# Recognition of a cyclic nucleotide-binding domain-containing protein by a minibinder

The target was a cyclic nucleotide-binding domain-containing protein from unclassified Candidatus Riflebacteria.

Target sequence: MLSGVCLFNGLDPEMLNSAAGYMETAHFKAGETIFKEGDAGDEMLILASGKVEILQILVMRDEDQDFAEKDKTLIVLDAETLPVFGEMALLESSPRTATVKALSDCLTWKILRDRFTEFCLKHPAGGVIAMKNLAALISTRLRKANKDVLKLTTALSIVLKR

Starting binder: SEEEEEELERKKRELVELSVEFLRAYQELGPAEQPAFISRLARKLSGYRENERFREFVREVVRVLESFDHMGAKILARHLRIFFGLR

Predicted complex (target, then binder):
């Protein structure tokens, strides 16, 4: 299982076994909330099996200050695609930007920021590899996001011109 | 009327400009800041909520936003659907 996790790519079996000691498993039943928008983010999660949905809670307010709080699925992640979420939490504290909820029974691996730091300090060679992998993951996601914004800008300009 | 046509075109431009502004800023906006931005956008568009020509334009914008696997685009599209009552 852990050998397929991108964060630990390139670690030999002995180091992988050591890294596992810094992680926890967590099981979530279908319908269970894994974390909520606004929660303190201090751990990264890896979806090992099952499906999760990423939601945003809409707060609709009228003149009368009534609201309808409604969960709407934005994205579905399947373990087949090796989804990692909350990875920035390994580097810095930040509020969760969305709610993640189990669509099916899920198994996740979790690593707290402090535990990741402890791993890197105790196992510098493994820590360098893991940090390089984390940097690569973040860099890839940033490039994708930037590229998509440029494409979206162009596409929206075309729609406006019509 | 010519005045209505010019105003409609101005609102279309405003929607696109605010959308691009949101998309560019998304990475820097926190959970509390995103709703504030969307509320400002909605307020500026409220007068066109029931205008069918504008709603058709909003559908086109939403279609584009949803075509990308970008969280900010998904969020914005969702809010526009809810605000304008789109399918």
């Amino acid at each position: 299982m852990l050998s397929g996790v991108c964060l630990f790519n390139g670690l030999d079996p002995e180091m992988l076994n050591s890294a596992a000691g810094y992680m926890e498993t967590a099981h979530f039943k279908a319908g269970e909330t894994i974390f909520k928008e606004g929660d303190a983010g201090d751990e990264m999660l890896i979806l090992a099996s099952g499906k999760v949905e990423i939601l945003q809670i809409l707060v609709m307010r009228d003149e009368d200050q009534d609201f309808a709080e409604k969960d709407k699925t934005l994205i579905v992640l399947d373990a087949e695609t090796l989804p990692v979420f909350g990875e920035m939490a390994l580097l810095e504290s930040s509020p969760r930007t969305a709610t993640v909820k189990a669509l099916s029974d899920c198994l996740t691996w979790k690593i707290l920021r402090d535990r990741f730091t402890e791993f890197c300090l105790k196992h510098p060679a493994g820590g360098v590899i893991a940090m390089k992998n984390l940097a690569a993951l973040i860099s890839t996601r940033l490039r994708k996001a930037n590229k998509d914004v440029l494409k979206l800008t162009t596409a929206l300009s075309i729609v406006l011109k019509r | 009327s010519e005045e209505e046509e010019e105003e409609l075109e101005r609102k279309k431009r405003e929607l696109v400009e605010l959308s691009v502004e949101f998309l560019r800023a998304y990475q820097e906006l926190g959970p509390a800041e995103q709703p504030a931005f969307i509320s400002r956008l909605a307020r500026k568009l409220s007068g066109y909520r029931e205008n069918e020509r504008f709603r058709e334009f909003v559908r086109e914008v939403v279609r584009v936003l949803e075509s990308f696997d970008h969280m900010g685009a998904k969020i914005l599209a969702r809010h526009l659907r809810i605000f304008f009552g789109l399918r």

All structures and effects on binding described here were computed predictions rather than measurements.

## 1. Mutant L23I, F57I, R78Y

As a result of L23I, F57I and R78Y, much of the starting design's predicted affinity was lost. Binder Leu23 had rested on target Val149 and Leu152, and binder Phe57 on target Val159 and Leu160. Binder Arg78 had hydrogen-bonded to the target backbone at Gln56 and Lys70. Isoleucine kept the first two positions hydrophobic but changed their shape, and tyrosine removed a flexible, charged hydrogen-bond donor. The mutant could not be placed reliably, and no single mutation could be blamed.

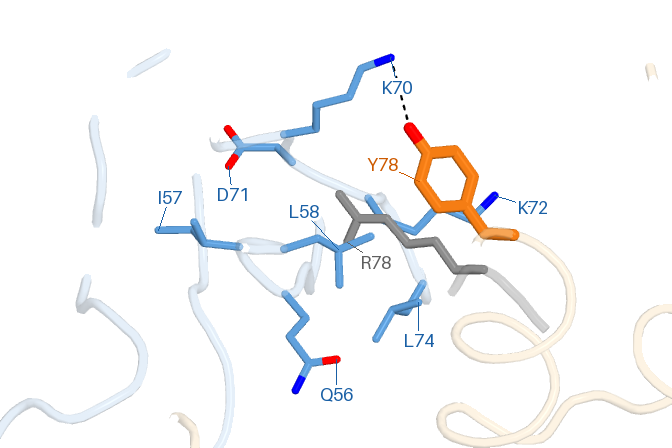
R78Y near target Gln56, Lys70 and Lys72, with the old side chain gray, the new one orange and target residues blue. Only one of the repeated predictions is pictured each time, with dashes for its possible hydrogen bonds; the description keeps to bonds found in a majority of the models.

## 2. Mutant L23Q, P31E, I75M

Per the model, L23Q, P31E and I75M probably impaired recognition severely. Binder Ile75 had lain against target Gln56 and Leu74, while binder Pro31 had only grazed target Glu37, Arg96 and Thr97. No dependable arrangement emerged. One plausible cost was putting polar glutamine where binder Leu23 had covered hydrophobic side chains.

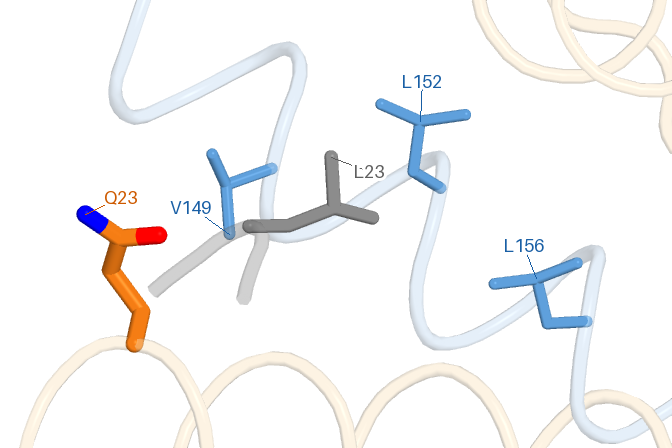
L23Q beside target Val149, Leu152 and Leu156.

## 3. Mutant M71Q, R78E

After M71Q and R78E, modelled binding moved downward relative to the starting design. Binder Met71 had touched target Ile54, Leu74 and Ile75, a nonpolar patch with which glutamine kept no steady contact. Binder Glu78 leaned on target Leu58 without arginine's backbone hydrogen bonds. Either loss could have contributed.

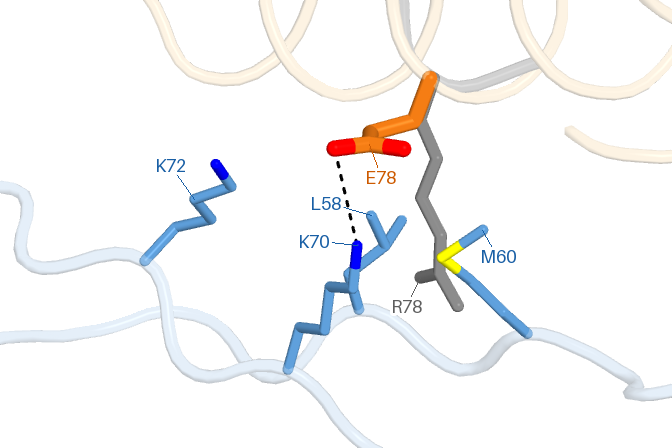
R78E with target Leu58, Met60, Lys70 and Lys72.

## 4. Mutant R24S, F57V, E60I

Introducing R24S, F57V and E60I gave a steep decline in predicted binding. Binder Arg24 had only brushed target Val149 and Thr153, as binder Glu60 had target Val159 and Arg162. The mutant's position was uncertain, but shrinking binder Phe57 was a reasonable suspect, since valine offers far less surface to cover target Val159 and Leu160.

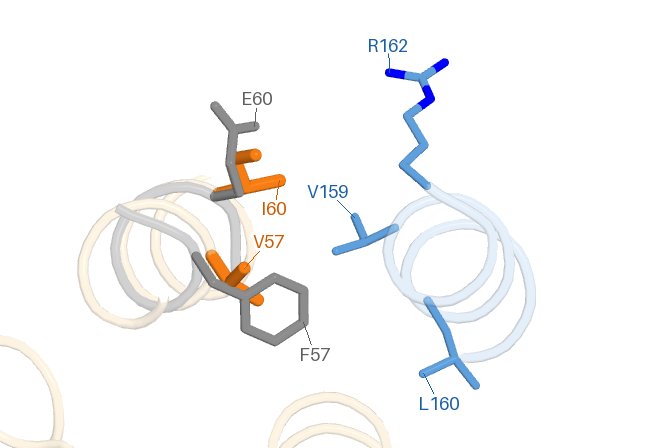
F57V and E60I near target Val159, Leu160 and Arg162.

## 5. Mutant R13N, D69N, A73L

With R13N, D69N and A73L, predicted affinity was largely lost, and no convincing complex formed. Binder Arg13 had lain along target Leu160, which the shorter asparagine might not reach. Binder Ala73 had sat against target Leu152, perhaps leaving little room for leucine. D69N also removed a negative charge near target Lys144, and these effects could not be separated.

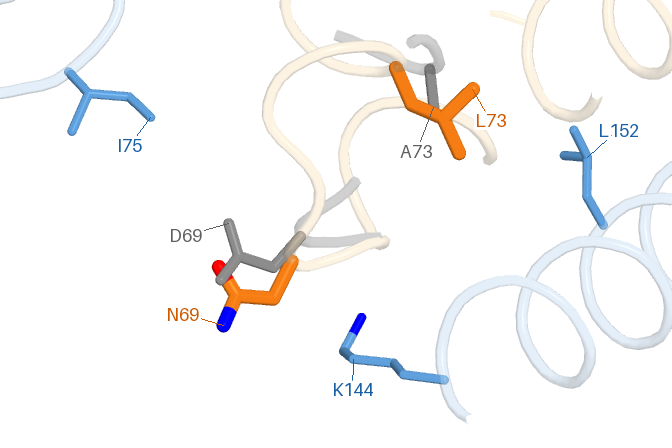
D69N and A73L with target Ile75, Lys144 and Leu152.

## 6. Mutant V20F, D69W

Per the model, V20F and D69W probably weakened recognition greatly. Binder Val20 had fitted against target Thr153, and Asp69, in a binder loop, had skimmed target Ile75, Lys144 and Asp148. Both gave way to large aromatic residues. Crowding was a possible cause, although the modelled complex was too uncertain to show it.

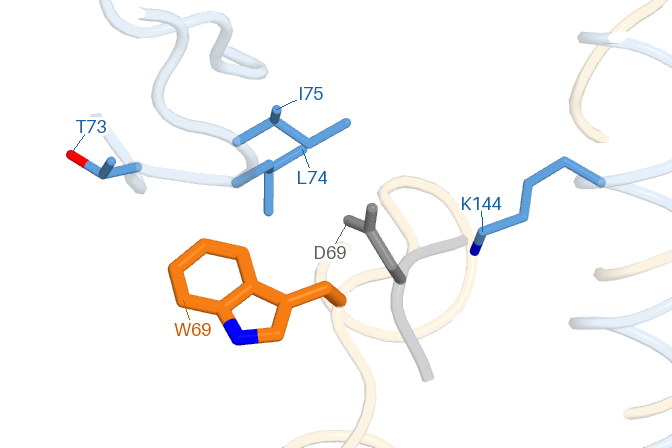
D69W near target Leu74, Ile75 and Lys144.

## 7. Mutant F68N, H79Y

Following F68N and H79Y, modelled binding moved upward from the starting design. Binder Phe68 had contacted target Asp148, Lys151 and Leu152. Asparagine let go of Lys151 but offered a polar partner for the aspartate.

In the binder's fourth helix, His79 had reached only target Leu58. Tyrosine extended across Leu58, Val59 and Met60 and hydrogen-bonded to the Val59 backbone, suiting a strand that exposed both nonpolar side chains and backbone groups. The mutations shared the credit, and this mutant became the best design so far.

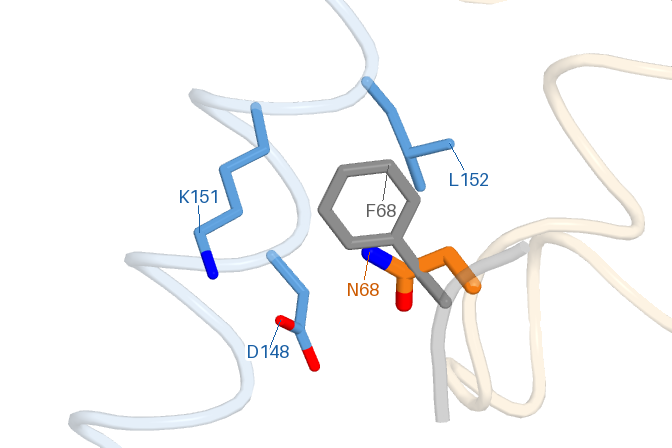
F68N beside target Asp148, Lys151 and Leu152.

## 8. Mutant L45F, Y79L

Introducing L45F and Y79L brought a decline in predicted binding from the best design so far. Binder position 45 made no lasting target contact with either side chain. Binder Leu79 retained target Leu58 but lost Val59, Met60 and the hydrogen bond. New contacts from binder Gln27 to target Ala145 and binder Ile82 to target Leu58 evidently did not compensate. Losing tyrosine was the likelier cause, though L45F might have disturbed the binder's fold.

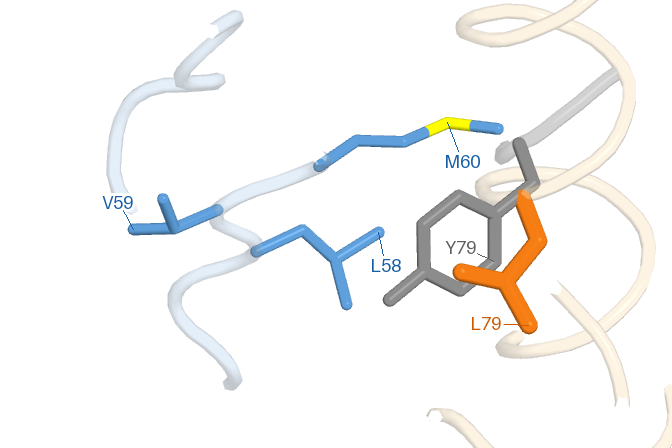
Y79L against target Leu58, Val59 and Met60.

## 9. Mutant E9Q, K74R, R78A

As a result of E9Q, K74R and R78A, predicted affinity was gained. Binder position 9 stayed clear of the target, and position 74 still only grazed it. Binder Arg78, which by then rested on target Leu58, became an alanine touching target Lys72, while binder Ile82 gained target Lys70. Alanine favors helices, and removing a positive charge near these lysines may have helped, but the contacts did not settle the cause. All three mutations were carried into the new best design so far.

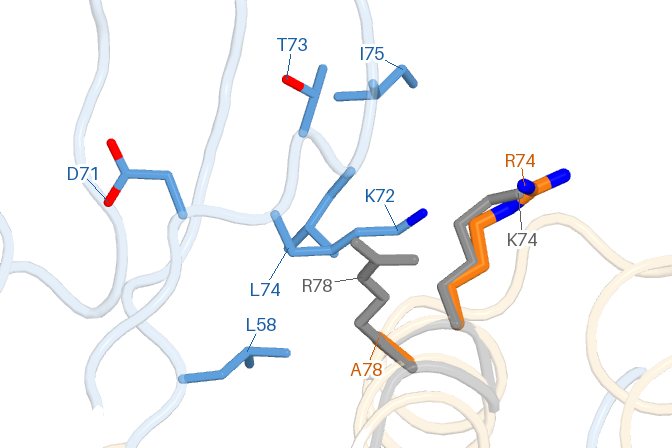
R78A and K74R near target Leu58, Lys72 and Leu74.

## 10. Mutant E6R, E7L, P35R

Per the model, E6R, E7L and P35R probably left recognition intact. Binder positions 6 and 7 remained outside the interface. Binder Arg35 kept proline's contact with target Val59 and added a salt bridge to target Glu37, while binder Pro31 lost target Thr97. That loss, or competition from water, may have offset the ion pair. The mutations were not retained.

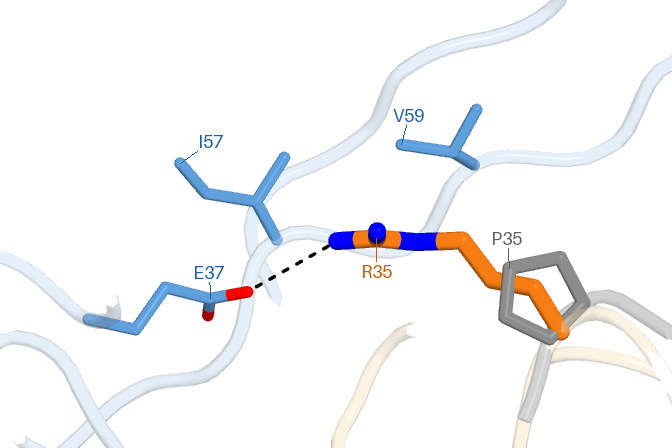
P35R with target Glu37, Ile57 and Val59.

## 11. Mutant E17R, E52P, N68S

After E17R, E52P and N68S, modelled binding moved neither up nor down appreciably. Binder positions 17 and 52 had no steady target partners. In the best design so far, binder Asn68 hydrogen-bonded to target Asp148, whereas serine touched only target Leu152. That bond therefore appeared dispensable, with either small polar residue acceptable. The mutant was set aside.

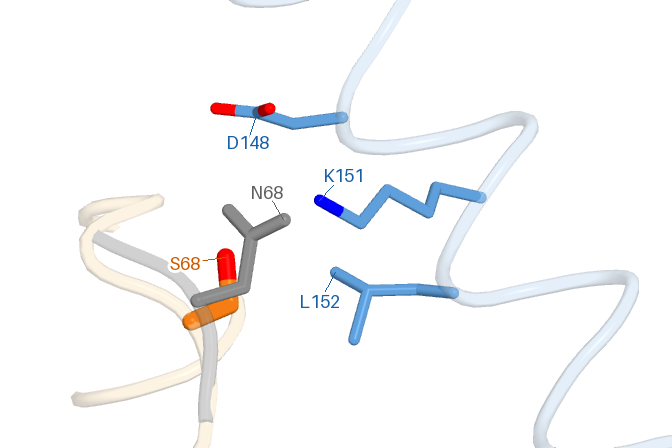
N68S beside target Asp148, Lys151 and Leu152.

## 12. Mutant F57V, A78L

Introducing F57V and A78L produced a large decline in predicted binding. Binder Val57 scarcely reached target Val159 and lost Leu160, while binder Leu78 gave up alanine's contact with target Lys72. The binder shifted, its Met71 leaving target Leu74 and its Tyr79 losing the backbone hydrogen bond. This added to the evidence for a large side chain at binder position 57, although A78L could also have driven the movement.

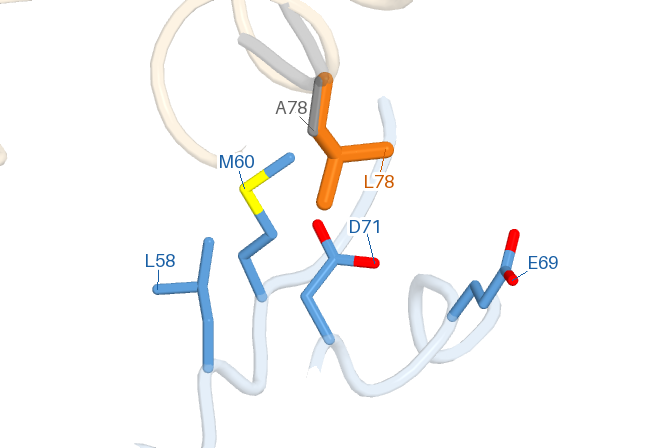
A78L with target Leu58, Met60, Glu69 and Asp71.

## 13. Mutant V64M, D69Q, I75Q

With V64M, D69Q and I75Q, much predicted affinity was lost. Binder Met64 added target Leu152 to valine's contacts with Ala155 and Leu156. However, binder Gln69 lacked aspartate's salt bridge to target Lys144, and binder Gln75 lost isoleucine's hold on target Gln56 and Leu74. The hydrogen bonds from binder Asn68 and Tyr79 also disappeared. Methionine's bulk may have displaced the binder, or the glutamines may have loosened it.

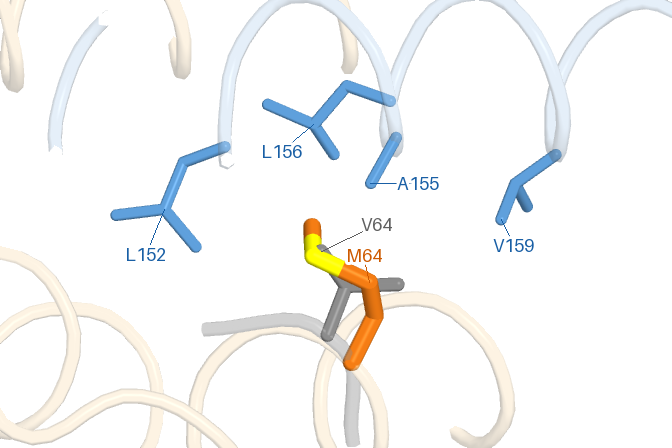
V64M among target Leu152, Ala155, Leu156 and Val159.

## 14. Mutant R74N, Y79F

Per the model, R74N and Y79F probably impaired recognition. Binder Asn74 gained a backbone hydrogen bond with target Thr73. Binder Phe79, lacking tyrosine's hydroxyl, kept only target Met60 and no longer bonded to Val59. Nearby, binder Ile82 lost target Lys70 and binder Phe83 lost target Met60. The hydroxyl may have held the ring across the strand, although R74N was not ruled out.

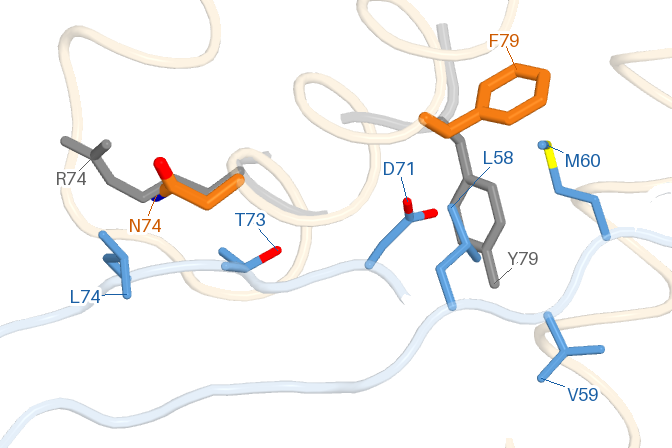
Y79F and R74N near target Leu58, Val59, Met60 and Thr73.

## 15. Mutant H70K, I82M

Following H70K and I82M, modelled binding moved sharply downward, and the mutant found no trustworthy placement. Binder His70 had nestled among target Ala145, Asp148, Val149 and Leu152, and binder Ile82 against target Met60 and Lys70. Although lysine might pair with Asp148, a flexible, charged chain probably suited that mostly nonpolar site less well than a compact ring. The share of I82M remained unknown.

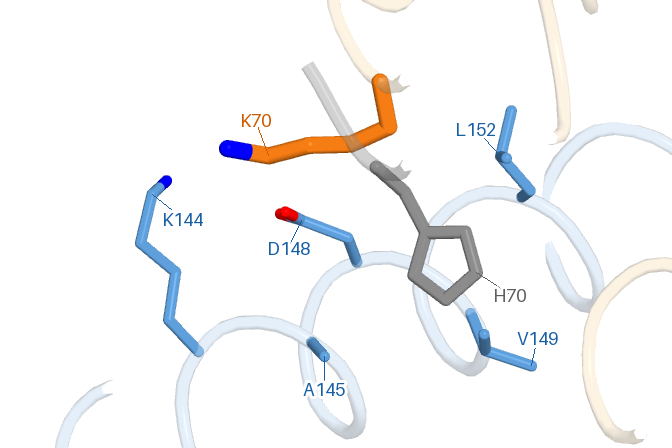
H70K with target Lys144, Ala145, Asp148, Val149 and Leu152.

## What the target wanted from a binder

The best design overall was mutant 9, carrying E9Q, F68N, K74R, R78A and H79Y. Its predicted binding was far better than that of the starting design, and its interface was modelled with confidence.

Final binder: SEEEEEELQRKKRELVELSVEFLRAYQELGPAEQPAFISRLARKLSGYRENERFREFVREVVRVLESNDHMGARILAAYLRIFFGLR

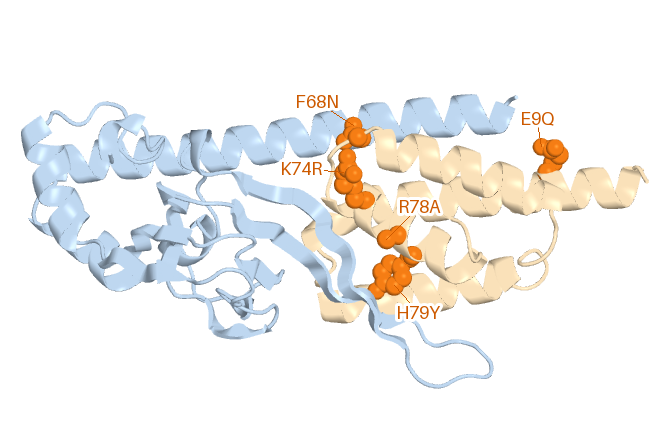
The whole final complex, with the target pale blue, the binder pale orange and side chains differing from the start as orange spheres.

The predictions favored close, largely hydrophobic coverage of the target helix from Ala145 to Leu160. Binder Val16, Val20, Leu23, Val61 and Val64 supplied aliphatic surface, alongside the large ring of Phe57 and the long chain of Arg13. In the binder loop, the favored arrangement was a small polar residue at 68, an aspartate at 69 facing target Lys144, and a histidine at 70.

On the target's strands, the predictions favored nonpolar residues at binder positions 71, 75, 82 and 83, with alanine at 78. Tyrosine was preferred at 79, where it covered target Leu58 to Met60 and hydrogen-bonded to the backbone.

Changes to avoid were shrinking binder Phe57, replacing Tyr79 or His70, putting polar residues at 23, 71 or 75, and adding bulk at 20, 64 or 73. Because the mutations always came in groups, each of these preferences remained an inference.